The target was the small subunit of acetolactate synthase from Permianibacter, possibly just one domain of it. Its site was a face of β-strands, bordered by a helix and a loop, with hydrophobic side chains set among polar ones. The binder was an antibody Fv.

Target sequence: MESVMFLTVRNNEGALERLLRVTRHRGFAVQSLQVQNSRSQDIYDVTLRLTGERATENLSRQLGKLVDVMSVNAVAEPMLLRSAV

Starting design: VH: EVQLVESGGDLVKPGGSLKLSCAASGFTSSNSHLSWVRQTPDKRLEWVATIITKGDVTYYPDTVKGRFTISRDNAKNTLYLQMSSLKSEDTAMYYCTRSEYKNGYWRNYFDYWGQGTSVTVSS VL: NIMMTQSPSSLAVSAGEKVTMNCKSSQSNGFAEFLKPFLAWYQQKPGQSPKLLIYWASTRASGVPDRFTGSGSGTDFTLTISSVQTEDLAVYYCHQNLFFHQSTFGGGTKLEIK

Folding the sequences together gives this model.
Amino acid sequence: MESVMFLTVRNNEGALERLLRVTRHRGFAVQSLQVQNSRSQDIYDVTLRLTGERATENLSRQLGKLVDVMSVNAVAEPMLLRSAV
Amino acid sequence: EVQLVESGGDLVKPGGSLKLSCAASGFTSSNSHLSWVRQTPDKRLEWVATIITKGDVTYYPDTVKGRFTISRDNAKNTLYLQMSSLKSEDTAMYYCTRSEYKNGYWRNYFDYWGQGTSVTVSS
Amino acid sequence: NIMMTQSPSSLAVSAGEKVTMNCKSSQSNGFAEFLKPFLAWYQQKPGQSPKLLIYWASTRASGVPDRFTGSGSGTDFTLTISSVQTEDLAVYYCHQNLFFHQSTFGGGTKLEIK
């Protein structure tokens, strides 16, 4: 099952590494990672394409607990709209 | 019933400052993403500022960054926009808007808008 | 940044006619499939603030009449009014908010009733 997450991540040292570590630890495979620095802000715009057997809702909550992660929007299925803070 | 009521709009000279308020009722503002959106005289809508629930993180477009500050007072259920170094292109109707948490998820659209408060910047 | 382009900028029709207006995203980097959950339409009647009309590209907000239909996917979205009423005189805006800090509106379509 494929899903996509759109994250806003504070540009702290190691922030992307922690994001990916939690993702893998929760049993998701990363199919792609796209990162852009948000202009004039110390923020990454992150797009994370995932596959896994678990509900992405739980992953989005766990990523939202990271101090680096400001917001999470998840699209687990084309019909479902999800976001977490 | 959800209501958003803006106030504080005024006529100011270029370079001046102004603080807008948005009184929220019918919901807890700390459980919502709150935004300011302005409508310029040519009727274009422009997003101006957002404050999200986590840590009061704030966002601005380049057009106002460094001049505008969004903030909130959760005890008063009130959103603010502090504007400084005002320019004629900041002339607009300023709307307060929200994005709600519903059915376990945040909604990425503005479901309620205030009536607006008018800001005019001219010499 | 995602830009939203609306067309036409204005139109005038008689009551009872069907109208269609378009909203096109500049998104070209593979997010087209995912814009639908973040696409909304707002109606602004003269002298009033904008009001949510359609969310998730095709879901009517509470109290919105059945004559309003949102559709589309990818980069191309439409708002259709099946039988225009005189009270539908307004400017209609499309809006996307994929990232919370990059909210963008289309330029609007002004609908006039003859």

Numbering runs sequentially along each chain; binder residues are prefixed VH or VL, and unprefixed residues belong to the target. At the outset, CDR-H2 lay against M70 and S71, while CDR-L1 and CDR-L3 gathered around F6, and CDR-L3 also hydrogen-bonded to D45. All structures and outcomes here were computed, and none was confirmed by experiment. Each round was compared with the baseline, the best design up to that point.

## Round 1: VL 98

With VL L98->I, engagement with the target likely remained steady. Both isomers rested against F6 from CDR-L3. The isoleucine added a backbone hydrogen bond to N73, but the binder shifted and VL F31 left T47, so gain and loss may have cancelled. The starting design remained the baseline.

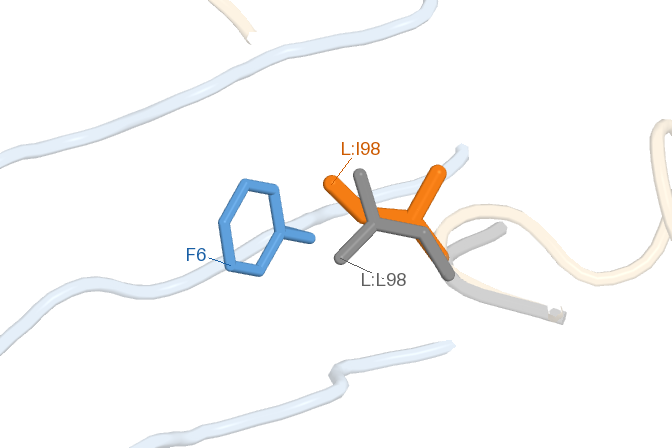
VL L98->I beside F6, with the old side chain in gray, the new one in orange and the target in blue. Only one of the repeated predictions is pictured each time, with dashes for its possible hydrogen bonds; the description keeps to bonds found in a majority of the models.

## Round 2: VH 105

VH Y105->S appeared beneficial to predicted binding and was carried forward. The CDR-H3 tyrosine had only grazed E57, whereas serine hydrogen-bonded to the backbone of A74. The binder resettled, giving up hydrogen bonds to S40 and Q41 while VH H33 gained one to S71 and VH N103 met E57. A small polar side chain probably let the loop approach the strand more closely.

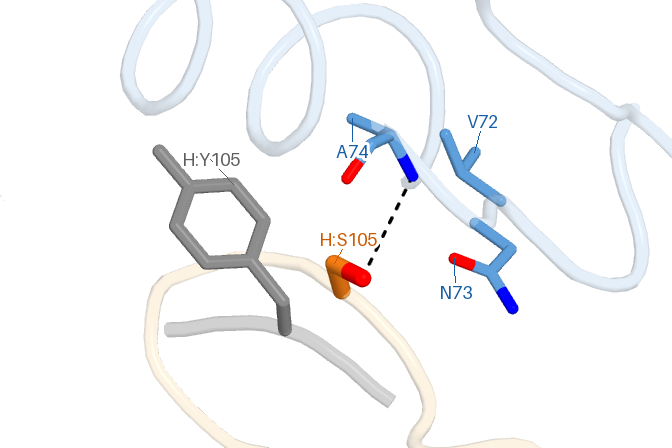
VH Y105->S near V72, N73 and A74, with the old binder laid onto the new pose.

## Round 3: VH 54, VH 59 and VL 101

Following VH K54->M, VH Y59->M and VL H101->Y, the complex showed severely impaired predicted binding, and the baseline stood. The lysine had hydrogen-bonded to the backbone of G64, L66 and V69; methionine, lacking a donor in its side chain, made no lasting contact. VH M59 reached M70, and VL Y101 kept the bond to D45. The lysine's loss was a plausible cause, though no substitution was tested alone.

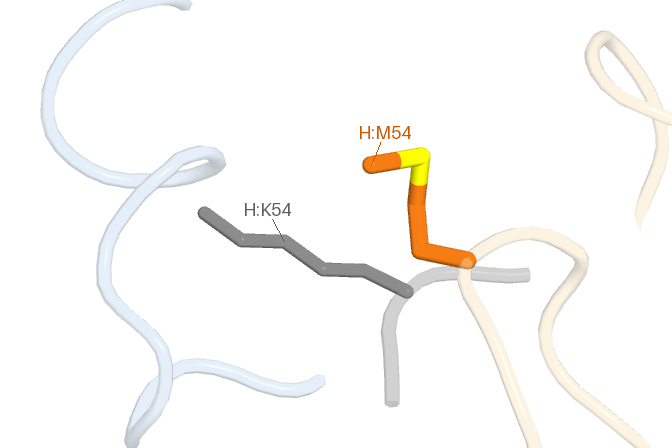
VH K54->M, with the old binder laid onto the new pose and no target residue near enough to draw.

## Round 4: VH 104

The VH G104->A variant performed worse than the baseline in the model and was dropped. The glycine backbone had hydrogen-bonded to S60 in the helix, while alanine merely brushed A74. The binder moved, breaking the VH H33 bond to S71 and the VH D62 salt bridge to R39. Glycine may have allowed a loop shape that even a methyl group disfavored.

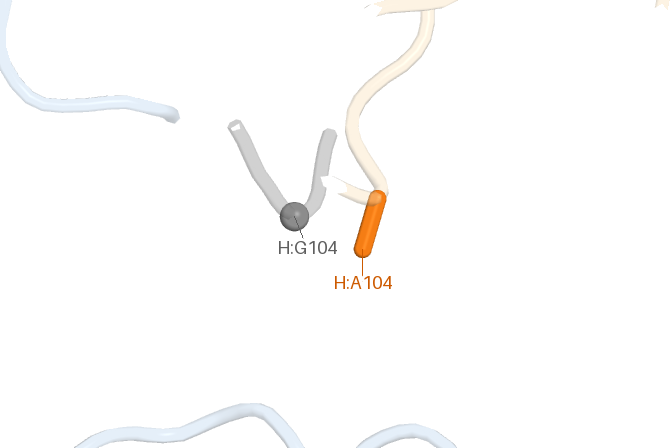
VH G104->A, with the old binder laid onto the new pose and no target residue within drawing range.

## Round 5: VH 104, VH 105 and VL 98

It seemed from the prediction that the variant with VH G104->P, VH S105->T and VL L98->P bound less strongly than the baseline, which was kept. VH P104 traded the S60 bond for a backbone pairing with A74, and VH T105 lay against A76 without the serine's bond to A74. VL P98 lost F6. Either proline could have distorted its loop, but their effects could not be separated.

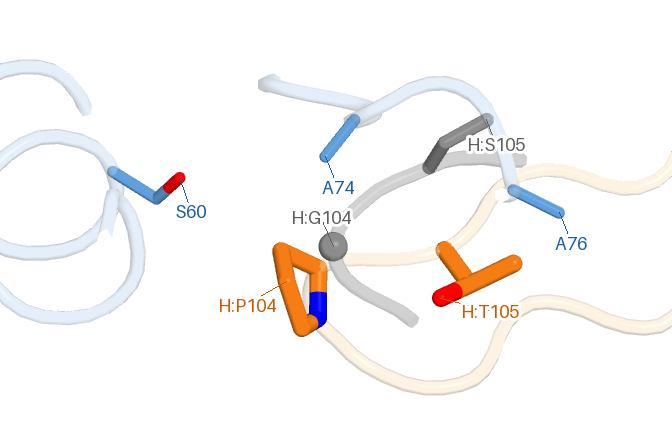
VH G104->P and S105->T near S60, A74 and A76, with the old binder laid onto the new pose.

## Round 6: VL 30

With VL G30->Y, predicted affinity increased, and the variant became the baseline. The CDR-L1 glycine had made no persistent contact. Tyrosine both leaned against Q34 and hydrogen-bonded to it. A ring bearing a hydroxyl suits a glutamine's flat, polar amide, and here it apparently extended the interface without disturbing the rest.

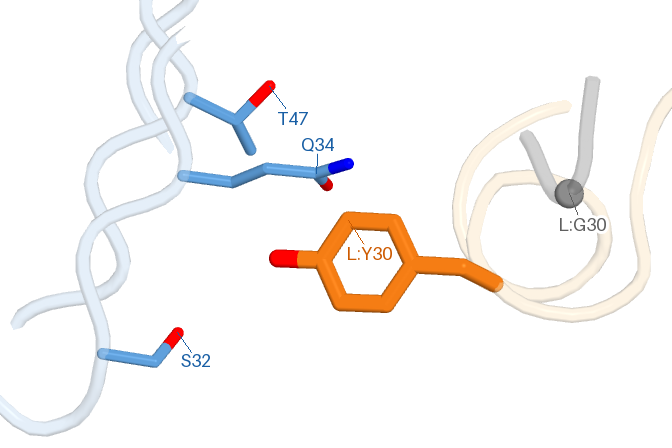
VL G30->Y beside S32, Q34 and T47.

## Round 7: VH 103, VL 33 and VL 34

With VH N103->G, VL E33->Q and VL F34->Y, engagement likely faded sharply, so none was adopted. Neutral glutamine gave up the glutamate's salt bridge to R49, and glycine retained little of the asparagine's contact with E57. VL Y34 covered V4, F6 and R49 as phenylalanine had. The binder also slid, separating VH H33 from S71. The lost charge pair may have contributed, but it was not isolated.

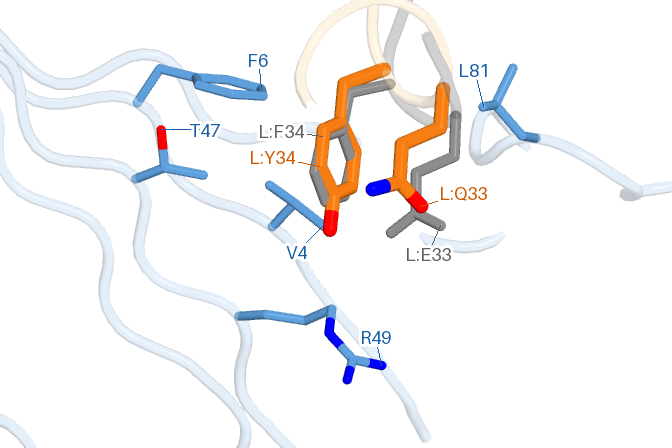
VL F34->Y and E33->Q near V4, F6, T47, R49 and L81.

## Round 8: VH 57

VH V57->P appeared highly detrimental to predicted binding and was discarded. Valine had spanned I43 and M70 from CDR-H2; proline held only M70, and VH K54 lost touch with V69. These changes seemed small for so large a penalty, suggesting that proline's constrained backbone also suited the loop poorly.

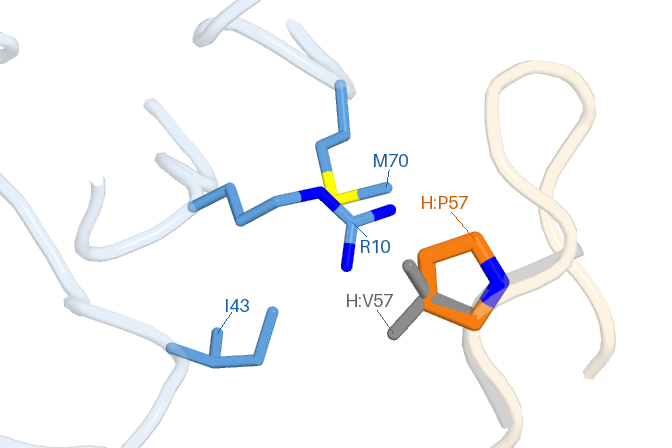
VH V57->P near R10, I43 and M70.

## Round 9: VH 52

Following VH I52->L, the modelled complex showed greatly impaired binding, leaving the baseline unchanged. Either isomer lay against M70, but nearby VH K54 lost its hydrogen bonds to the backbone of G64, L66 and V69. In this setting, the altered branching seemed to unsettle CDR-H2 without giving leucine any new contact in return.

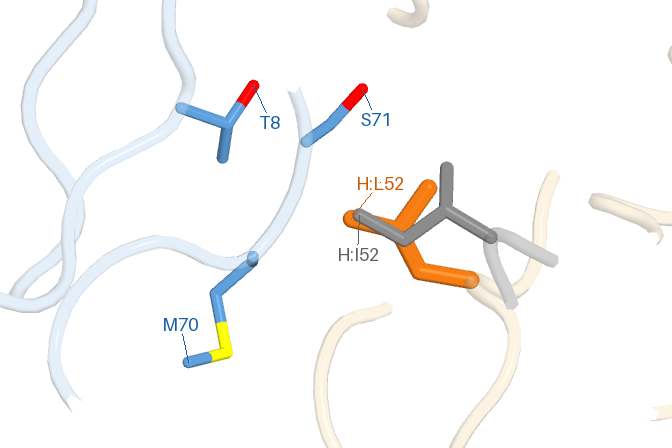
VH I52->L beside T8, M70 and S71.

## Round 10: VH 104, VL 99 and VL 101

The variant combining VH G104->R, VL F99->Q and VL H101->W was predicted to perform worse than the baseline and was set aside. Arginine replaced the S60 bond with a close approach to R61, bringing like charges together. VL Q99 kept F6 but lost D45, and VL W101 abandoned the histidine's hydrogen bonds to S38 and D45. Repulsion and the weakened hold on D45 were both credible causes.

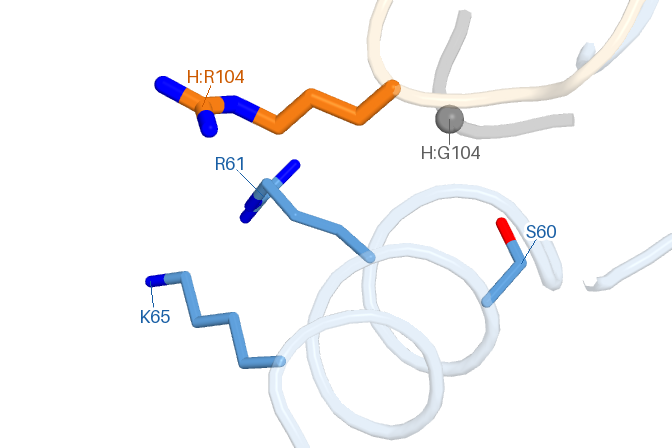
VH G104->R near S60, R61 and K65.

## Round 11: VH 52, VH 101 and VL 34

The variant with VH I52->L, VH Y101->R and VL F34->Y seemed, in the model, to bind more strongly than the baseline, and all three were carried forward. Leucine now reached T8 as well as M70. VH R101 skimmed S60, R61 and G64, where tyrosine had made no stable contact, while VL Y34 loosened on V4, F6 and R49.

VH K54 again lost its backbone partners, but this time VH T58 bonded to S40, VH Y59 met R39 and VH S105 met N73. These gains may have offset the loss. Since leucine alone had fared badly, the benefit evidently depended on the combination.

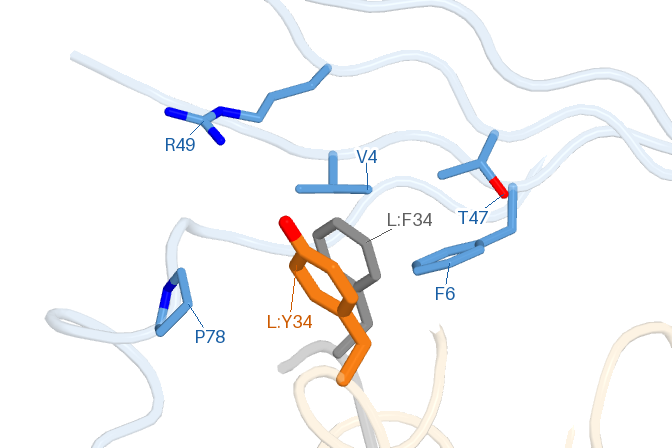
VL F34->Y near V4, F6, T47, R49 and P78.

## Round 12: VH 33

With VH H33->Y, computed affinity fell far below that of the baseline, which was retained. The CDR-H1 histidine had sat against S71 and hydrogen-bonded to it; tyrosine did neither. As the binder shifted, VH L52 left T8 and VH D56 lost its salt bridge to R10. The longer ring probably could not place its polar group where the imidazole had.

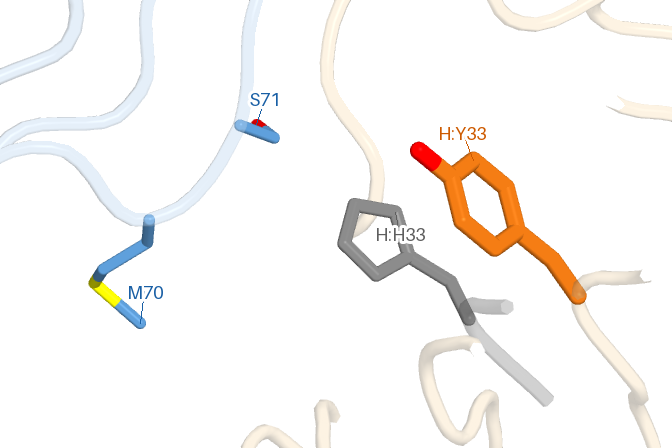
VH H33->Y beside M70 and S71.

## Round 13: VH 101, VH 103 and VL 98

With VH R101->Y, VH N103->G and VL L98->F, engagement likely held steady, and the baseline stayed. VH 101 remained peripheral, and glycine weakened the contact with E57. VL F98 reached F6, which the leucine had by then left, and VH G104 regained S60, but VH R107 lost its bond to A74. The arginine and asparagine thus seemed replaceable, at least in this combination.

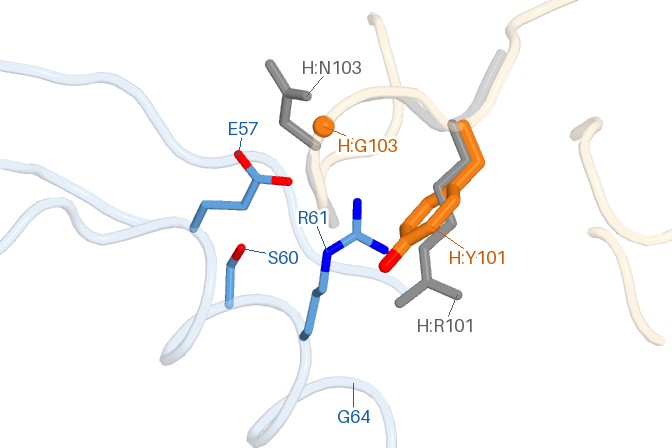
VH N103->G and R101->Y near E57, S60, R61 and G64.

## Round 14: VH 57, VH 107 and VL 37

VH V57->P, VH R107->L and VL P37->L together appeared detrimental to predicted binding and were not kept. Leucine at VH 107 could not reproduce the arginine's hydrogen bonds to N73 and the A74 backbone. VL L37 exchanged V75 for A76 and L80. VH P57 kept I43 and M70 and added T8, yet neighboring VH T58 lost S40. The added nonpolar contacts apparently did not repay the polar losses.

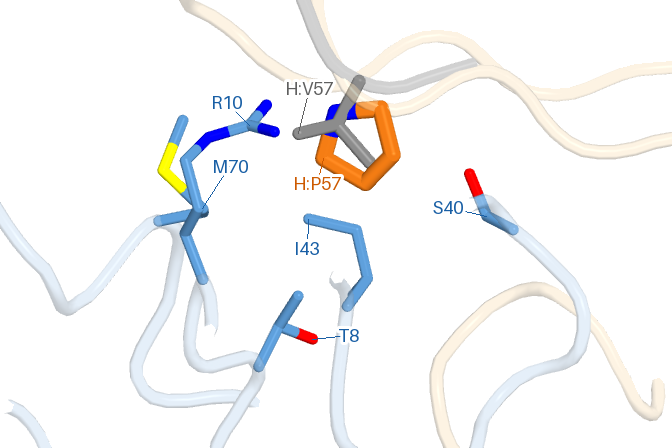
VH V57->P near T8, R10, S40, I43 and M70.

## Round 15: VH 52

Following the reversion VH L52->I, predicted binding was heavily impaired, so leucine stayed. Isoleucine held M70 but not T8, and the displaced binder lost the links from VH H33 to S71, VH D56 to R10 and VH T58 to S40. The preference of round 9 had reversed, suggesting that the better isomer depended on how the surrounding loops sat.

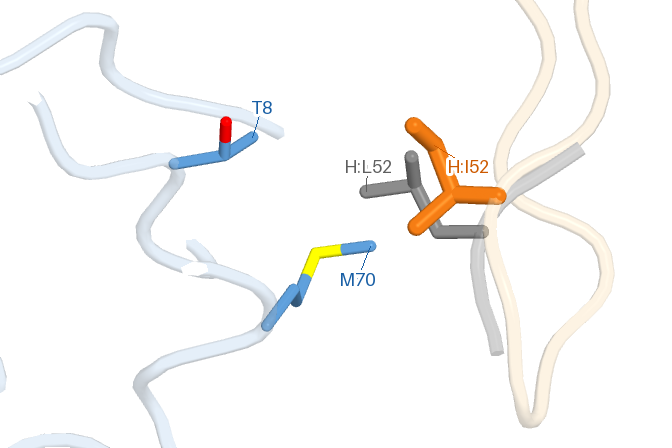
VH L52->I beside T8 and M70.

## Round 16: VH 107

The VH R107->V variant performed far worse than the baseline in the model and was rejected. Arginine had hydrogen-bonded to N73 and the A74 backbone. Valine, short and nonpolar, found no partner, and the binder adopted a different pose altogether. The arginine may therefore have helped to fix the binder's orientation.

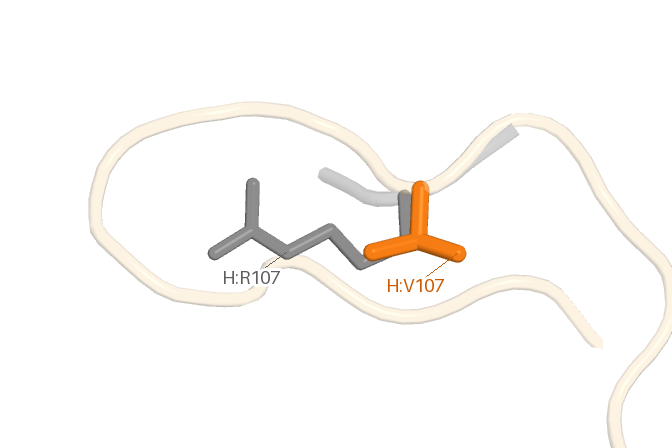
VH R107->V, with the old binder laid onto the new pose and no target residue close enough to show.

## What the target favored

The best design came from round 11 and carried VH I52->L, Y101->R and Y105->S with VL G30->Y and F34->Y. It was predicted to bind far better than the starting design, through a confidently modelled interface.

Final design: VH: EVQLVESGGDLVKPGGSLKLSCAASGFTSSNSHLSWVRQTPDKRLEWVATILTKGDVTYYPDTVKGRFTISRDNAKNTLYLQMSSLKSEDTAMYYCTRSERKNGSWRNYFDYWGQGTSVTVSS VL: NIMMTQSPSSLAVSAGEKVTMNCKSSQSNYFAEYLKPFLAWYQQKPGQSPKLLIYWASTRASGVPDRFTGSGSGTDFTLTISSVQTEDLAVYYCHQNLFFHQSTFGGGTKLEIK

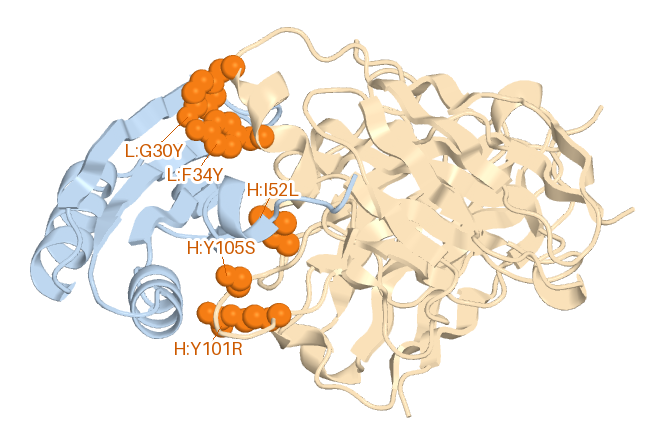
The whole final complex, with the target in pale blue, the binder in pale orange and side chains that differ from the start as orange spheres.

Along the stretch from S71 to A74, the predictions favored well-placed hydrogen-bonding groups: histidine at VH 33, a small serine at VH 105 and a long arginine at VH 107, with VH W106 pairing its backbone with V72. At T8, I43 and M70 they favored aliphatic side chains, namely valine at VH 57 and, given the accompanying substitutions, leucine at VH 52.

The favored design also covered F6 with the aromatic VL F31, F38 and F99, and met Q34 with tyrosine at VL 30. VL H101 hydrogen-bonded to D45, while VH D56 and D62 paired with R10 and R39, although these positions were never varied alone.

The predictions disfavored proline at VH 57, tyrosine at VH 33 or 105, nonpolar residues at VH 107 and every tested replacement of glycine at VH 104. They also counselled against carrying a verdict from one background to another, since the preferred side chain at VH 52 changed with the rest of the design.